# Mutating a minibinder against a DUF3347 domain-containing protein

The target is a bacterial DUF3347 domain-containing protein, or possibly one domain of it.

Target sequence: MKNIILSVVVMSFVLVSCNQKSKQDETTNSVTNKPETTTVTVNPNSFSIKEIVANYLSLKNALTKDDSNGAADAGKALVETMAKIDMKKLTGKQMKSYMDIADDAKEHAEHIGDNAGNIAHQREHFVLLSKDINDLIKTFGAEQKLYQDFCPMADEGKGAIWISEVKDIKNPYYGKKMLTCGSMKKEL

Starting binder: NEEEINLSEEEIREIIARLRRATLGEKIEMVREILKNPNFAPNFLQRLFFALPREAPEAPEEERRELRRTRKAILDRLVERVLAQ

A model of the two together, with the target as the first chain:
């Protein structure tokens, strides 16, 4: 065991570790995996996902250009943005909704950020990230016109969505190989 | 709000870096020690939550349960601090 030098955490942080495993019981915290739709009540000057969306769009656009380094950089920026977003204006329910969606999105954005040079792996995570961004937009609204696009061949034929700021189809899952694969499903 | 502890960005970044390098068991212990002080500001609690893995499927069941409990504890404290503002 390495000595933990956490004096910076400390504010007088003291490891009062008695090295006792309190085996209390097997209380299982069941995570109910029900997506609850939260009504968006965000005022224009209170809570905004605009920077999150901007980072996502930069990531999407890097993938359309087959730019795995740009995708990784945008993924890292997105992680930082989600971790630092100011939630002071959210209700407790809105905050829990944000934290739940963003927690999943952060995981995928981290994998994209950590995998420069492996665009196939980045695109696998981008499928799931796009679903999370769509959920954030549904919950908190968008401050710009956005489009939900869909490619039926993506994700090994299961189909995948992405979010775009332009009407032109530029497919992030295939890039140059099939840039125009897909269609707009709806405006957001 | 009167005794809210507001760490600087540099202090937060250093703590998060140590958490990221720690084992899962150490992460859980560190966070629980941090939460003994009820006065940390929401921005730090938010960063702390995101520094923990969402799941740890390779870990023993007991550690996975402790992770879920620890994550919930941060989230509950975060909500409590924000509602007190």
């Amino acid at each position: 065991m390495k000595n933990i030098i956490l004096s910076v955490v400390v504010m007088s942080f003291v490891l009062v570790s008695c090295n006792q495993k309190s085996k209390q019981d097997e209380t299982t915290n069941s995570v109910t995996n029900k997506p609850e739709t939260t009504t968006v009540t965000v005022n224009p000057n209170s809570f905004s996902i605009k920077e999150i969306v901007a980072n996502y769009l930069s990531l999407k656009n890097a993938l359309t250009k087959d730019d795995s380094n740009g995708a990784a950089d945008a993924g890292k920026a997105l992680v930082e943005t989600m971790a630092k977003i100011d939630m002071k204006k959210l209700t407790g329910k809105q905050m829990k909704s944000y934290m739940d969606i963003a927690d999943d999105a952060k995981e995928h954005a981290e994998h994209i950020g950590d995998n420069a040079g492996n665009i196939a792996h980045q695109r696998e995570h981008f499928v799931l990230l796009s679903k999370d961004i769509n959920d954030l937009i549904k919950t908190f609204g968008a401050e710009q016109k956005l489009y939900q696009d869909f490619c039926p061949m993506a994700d090994e034929g299961k189909g995948a969505i992405w979010i775009s700021e332009v009407k032109d189809i530029k497919n992030p899952y295939y890039g140059k190989k099939m840039l125009t694969c897909g269609s707009m499903k709806k405006e957001l | 709000n009167e005794e809210e502890i507001n760490l600087s960005e540099e202090e937060i970044r250093e703590i998060i870096a140590r958490l990221r390098r720690a084992t899962l068991g150490e992460k859980i212990e560190m966070v629980r020690e941090i939460l003994k002080n009820p006065n940390f500001a929401p921005n730090f609690l938010q960063r702390l939550f995101f520094a923990l893995p969402r799941e740890a499927p390779e870990a023993p069941e007991e550690e996975r349960r402790e992770l879920r409990r620890t994550r919930k504890a941060i989230l509950d404290r975060l909500v409590e601090r924000v509602l007190a503002q």

All structures and binding outcomes here come from a predictive model, and none has been measured.

## 1. R47Q

Binder R47, on helix 3, rests against target A83 and K84, close to the lysine's like charge. Computed binding is essentially unchanged, and the starting design stays. Q47 keeps both contacts in a shifted pose, which suggests that the repulsion costs little.

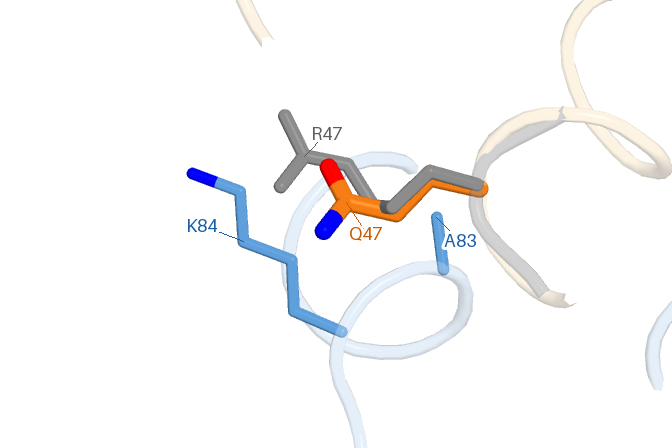
R47Q beside target A83 and K84, with the old binder overlaid on the new pose, the old side chain gray, the new one orange and target residues blue. In every panel, a dashed line is a polar contact in that particular model; only those that persist from model to model count as bonds in the text.

## 2. Q46I

Binder Q46, on helix 3, hydrogen-bonds to the target backbone at M82, A83 and I85 and touches A83, M87 and M99. The mutant scores level with the starting design and is set aside. I46 trades the hydrogen bonds for nonpolar contact with target A83, I85, M87 and M99, apparently an even exchange in this setting.

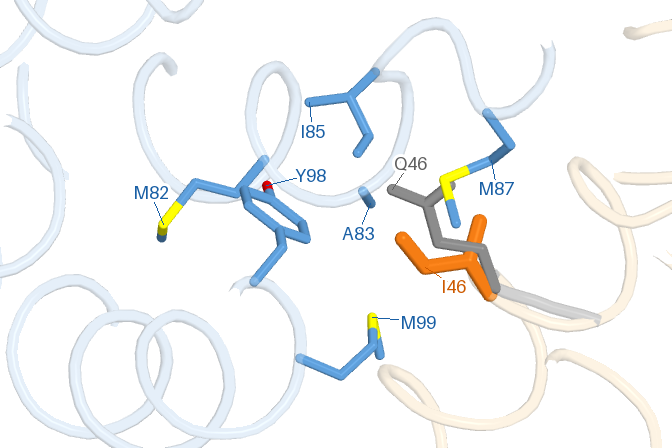
Q46I among target M82, A83, I85, M87 and M99, with the old binder overlaid on the new pose.

## 3. F50L/L78N

Binder F50, on helix 3, lies against target A83, M99, A102, D103 and K106, while L78, on helix 4, covers target M87, M95 and M99. The predicted loss is large, and the pair is dropped. The model cannot place this binder reliably. Shrinking one hydrophobic side chain and making another polar probably undermines the interface, though their effects cannot be separated.

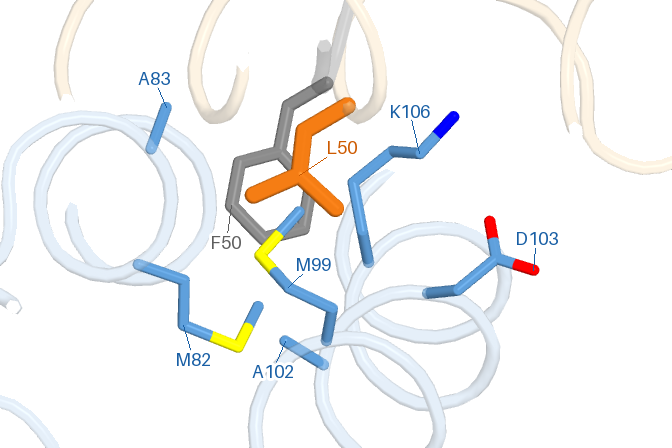
F50L with target A83, M99, A102, D103 and K106.

## 4. L52F/K72D

Binder loop residue L52 only grazes target K106, and K72, on helix 4, has no lasting target contact. The mutant outperforms the starting design in silico and becomes the best design so far.

Neither new residue holds a target contact, but the binder settles differently. Its R71 forms a salt bridge with target D100, and its V82 and L83 reach target K88 and M95, respectively. Salt bridges from binder E9 to target K84 and binder R54 to target D103 disappear. The benefit seems indirect and cannot be assigned to either mutation alone.

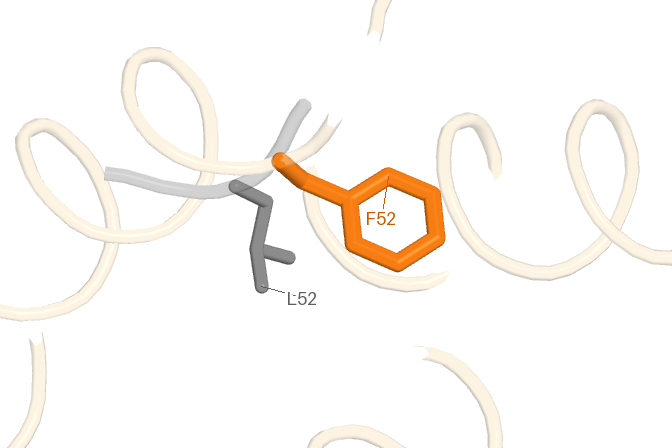
L52F, with no target residue near enough to draw.

## 5. Q46I

In the L52F/K72D background, binder Q46 still hydrogen-bonds to the target backbone at M82, A83 and I85 and touches A83 and M99. Computed binding goes up, and Q46I is carried forward.

I46 meets target A83, M87 and M99. Binder R54 regains its bridge to target D103 and binder V79 reaches target G92, while the bridge to target D100 is lost. Isoleucine plausibly suits this methionine-rich patch. Here it adds contact with M87, which glutamine already makes in the starting design, and that may be why the same mutation is neutral there.

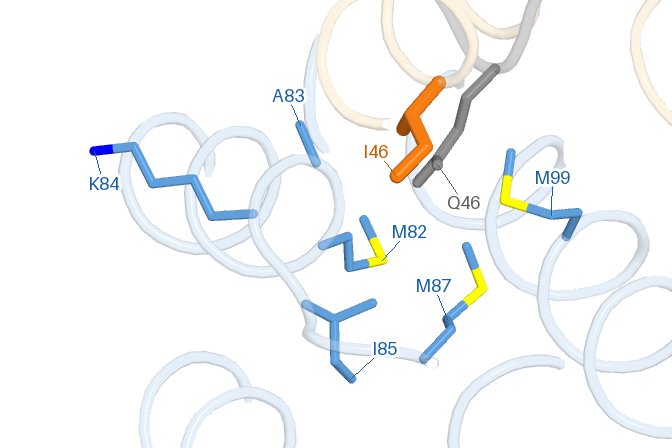
Q46I with target M82, A83, I85, M87 and M99.

## 6. F50M

Binder F50 touches target A83, M99, A102, D103 and K106, and its backbone hydrogen-bonds to K106. The mutant scores below the best design so far. M50 keeps all of these except the D103 contact, and the altered pose brings binder R20 near the like charge of target K106. A flexible chain probably fills this site less well than a flat ring.

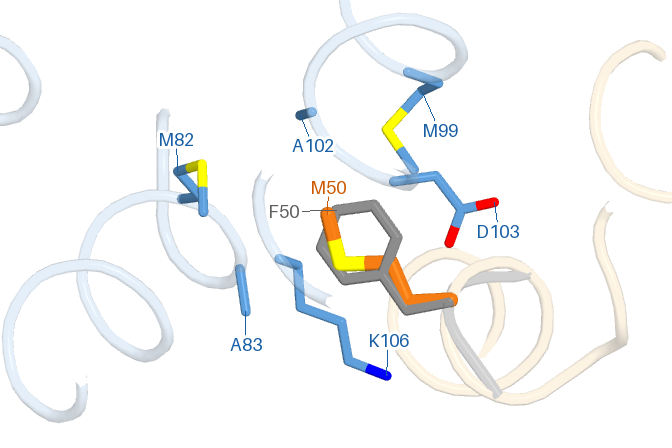
F50M among target A83, M99, A102, D103 and K106, with the old binder overlaid on the new pose.

## 7. E55N

Binder E55 sits in a loop with no persistent target partner. There is no clear predicted gain or loss, so E55 stays. N55 finds no partner either, and the charge here appears to matter little.

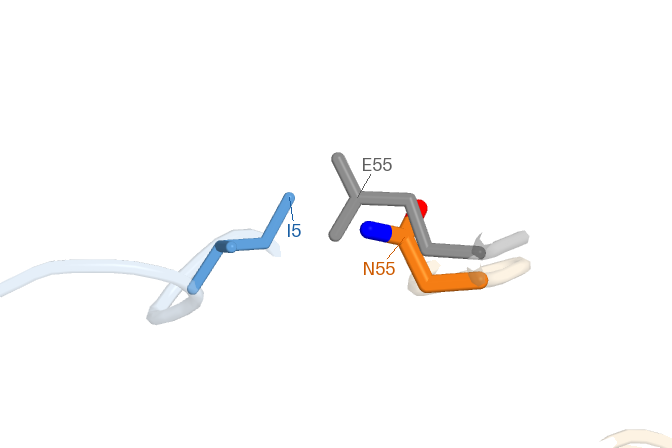
E55N near target I5.

## 8. E29F

Binder E29, on helix 2, makes no stable contact with the target. The mutant is expected to be a weaker binder and is discarded. F29 touches target S12 and V16, outside the main site. The ring may be drawn to this largely hydrophobic N-terminal stretch at the expense of a better pose.

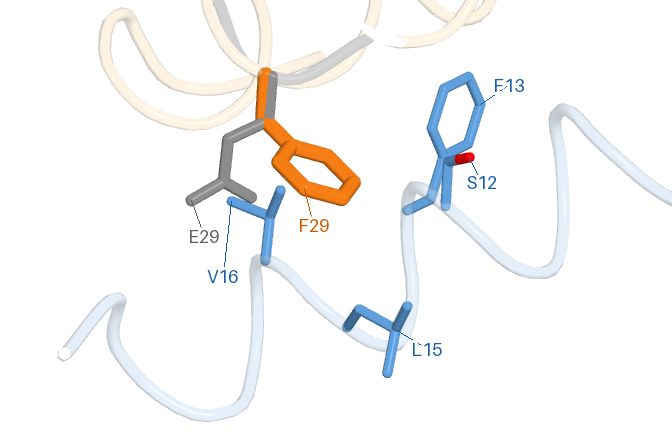
E29F beside target S12, F13, L15 and V16, with the old binder overlaid on the new pose.

## 9. F50N

The ring of binder F50 spans from target A83 to the helix bearing M99, A102, D103 and K106. Computed binding goes down sharply. N50 merely brushes target M99, D103 and K106, and binder I46 and L78 both lose target M87. A small polar amide likely leaves the site underfilled, loosening its neighbours too.

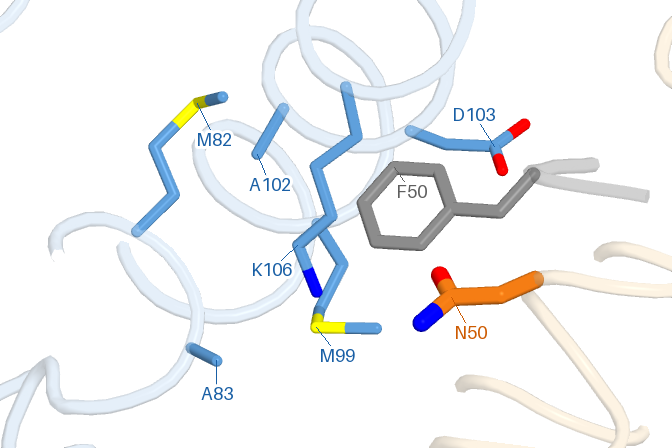
F50N with target A83, M99, A102, D103 and K106.

## 10. F50R

Binder F50 contacts both nonpolar target residues, such as M99, and the charged D103 and K106. The mutant scores far below the best design so far. No dependable pose emerges. Even with D103 nearby, burying a positive charge beside K106 is probably costly.

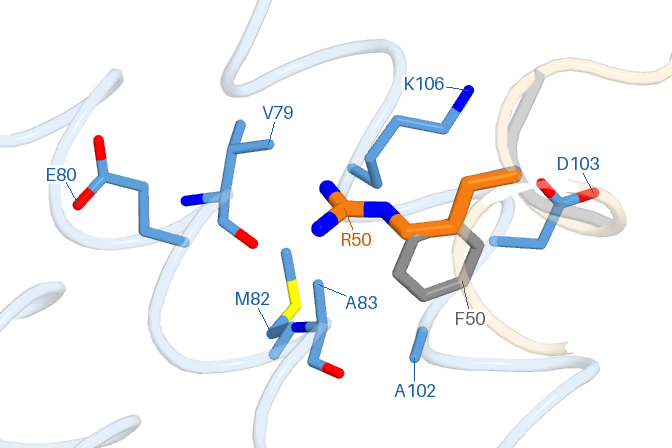
F50R overlaid on the earlier design's pose, near target E80, M82, A83, A102, D103 and K106.

## 11. I46Y

Binder I46 nestles against target A83, M87 and M99. The result is a large predicted loss. Y46 reaches further, hydrogen-bonding to target Y98 and the M82 backbone, but binder F50 loses target M99 and A102, and binder F49 loses target D103. The bulky ring seems to gain its contacts by prying more valuable ones away.

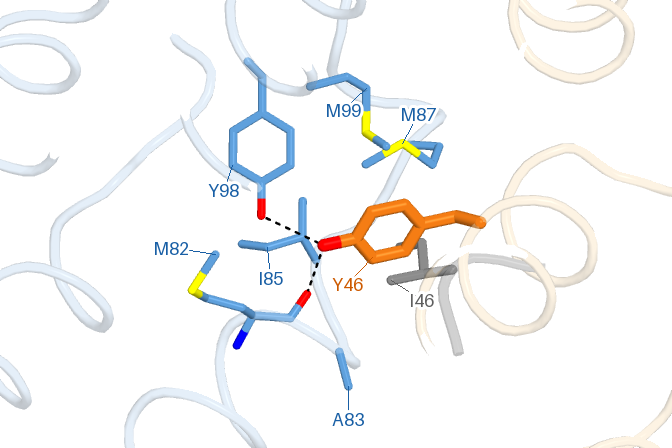
I46Y with target M82, A83, I85, M87, Y98 and M99.

## 12. F49H

Binder F49, on helix 3, leans on target M99 and D103. The mutant underperforms in silico, so F49 stays. H49 retains only M99, suggesting that a smaller, more polar ring covers the target helix less well.

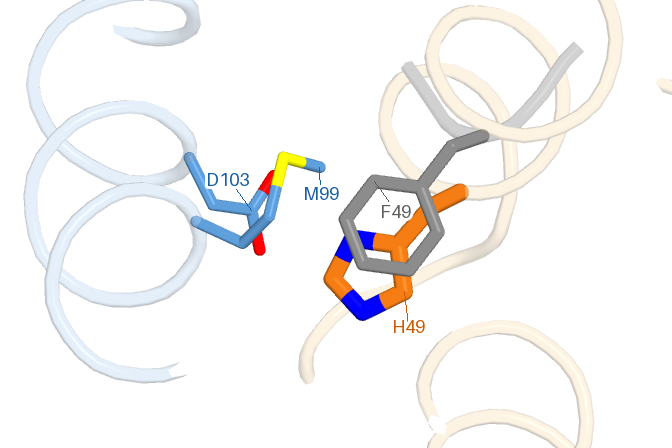
F49H with target M99 and D103.

## 13. R18L

Binder R18, on helix 1, makes glancing contact with target V9. Computed binding goes down, and R18 is retained. L18 has no lasting target partner and the pose moves, but the contacts do not explain the loss.

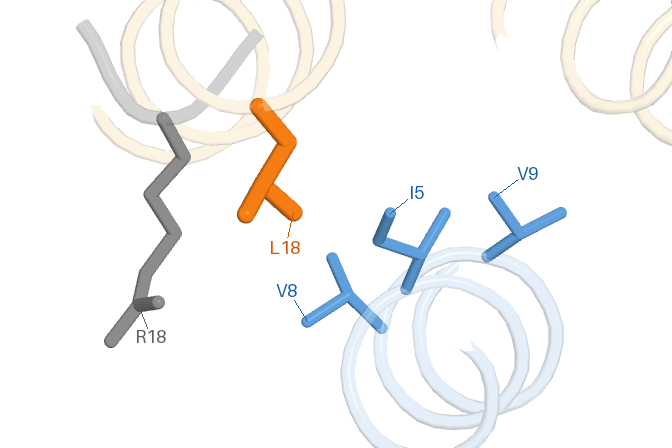
R18L near target I5, V8 and V9.

## 14. E63S/L75I

On binder helix 4, E63 has no regular target contact, while L75 lies against target K96 and M99. This mutant is expected to be a much weaker binder and is dropped. S63 remains unengaged, and I75 keeps M99 but loses K96. Branching near the backbone may limit isoleucine's reach, although E63S could also contribute.

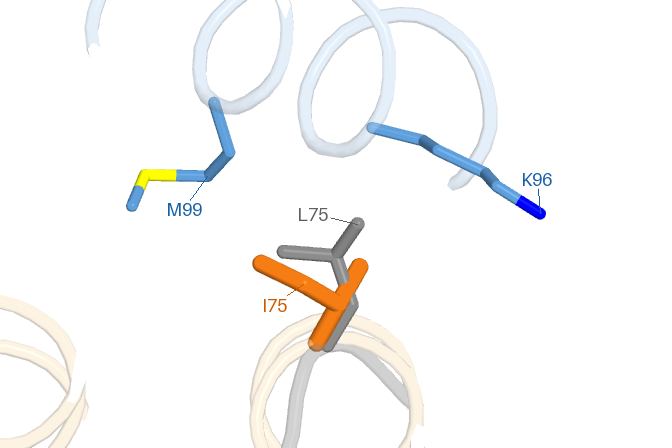
L75I with target K96 and M99.

## 15. F50W

Binder F50 fits between target A83 and M99, A102 and D103, with a backbone hydrogen bond to target K106. The mutant underperforms by a wide margin in silico. W50 adds target M82 but loses the hydrogen bond, while binder I46 leaves target A83 and binder L78 leaves target M87. The indole is probably too large for the site.

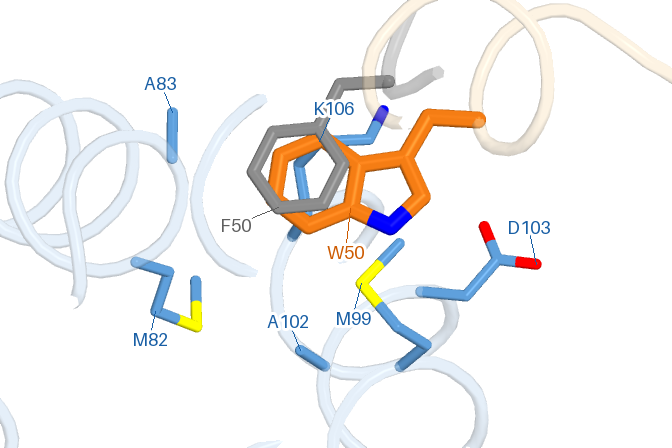
F50W with target M82, A83, M99, A102, D103 and K106.

## 16. F40Y

Binder loop residue F40 touches target V14, in the N-terminal stretch. The mutation brings a predicted gain and joins the best design so far. Y40 holds no consistent target contact in the shifted pose. Its hydroxyl may discourage a competing hydrophobic contact, but the contacts alone do not establish the reason.

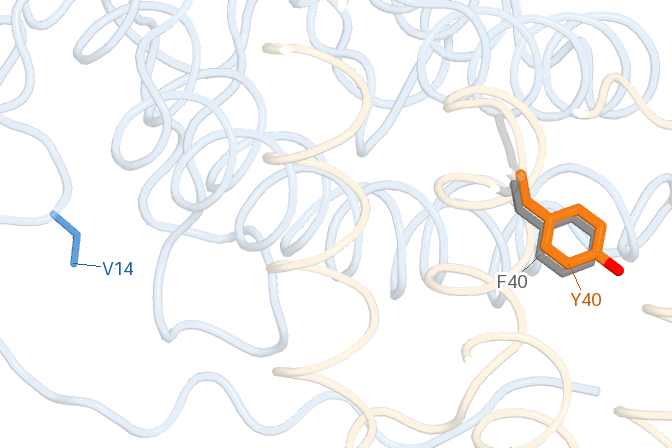
F40Y near target V14.

## 17. F49L/L83M

Binder F49 contacts target M99 and D103, and binder L83, on helix 4, contacts target M95. Computed binding goes down steeply, and neither mutation is kept. Binder M83 still reaches target M95, while L49 loses target D103. The resemblance to F49H points toward the missing phenyl ring, but L83M is not tested alone.

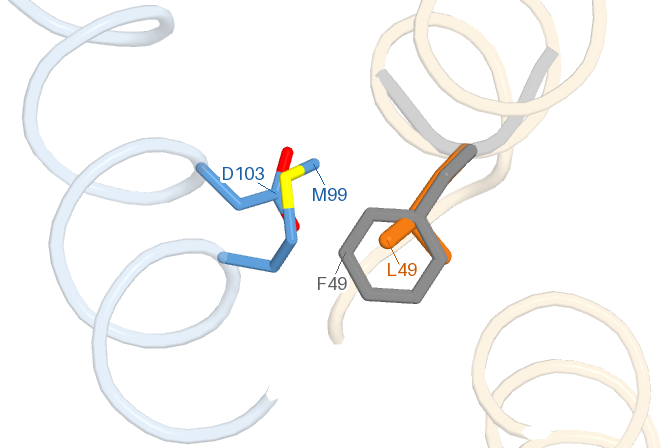
F49L with target M99 and D103.

## The final design and what the target favors

The best design overall is mutant 16, which carries F40Y/Q46I/L52F/K72D. It scores far above the starting design, and its interface is predicted with confidence.

Final binder: NEEEINLSEEEIREIIARLRRATLGEKIEMVREILKNPNYAPNFLIRLFFAFPREAPEAPEEERRELRRTRDAILDRLVERVLAQ

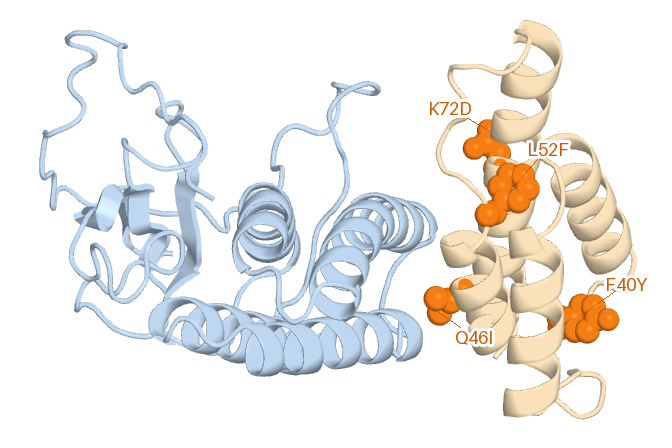
The final complex, with the target pale blue, the binder pale orange and side chains that differ from the start shown as orange spheres.

The predictions favor a hydrophobic face on binder helices 3 and 4, fitted to target A83, M87, M95, M99 and A102. Binder position 50 prefers phenylalanine over every flexible, polar, charged or larger replacement tried. Position 49 also does best with phenylalanine, reaching target M99 and D103. Position 46 favors a compact isoleucine once L52F/K72D is present.

On binder helix 4, aliphatic L75, L78, V79, V82 and L83 cover the target's methionines and neighbouring lysines. At the rim, binder R54 and R71 pair with target D103, and binder D76 with target K96. These roles rest mainly on the modelled structure, since none of these positions is mutated alone.

The predictions disfavor oversized rings at binder positions 46 and 50, even when they add contacts, and possibly hydrophobic contact with the target's N-terminal stretch. They also favor Y40 and the F52/D72 pair, which make no lasting target contact and may act through the binder's pose.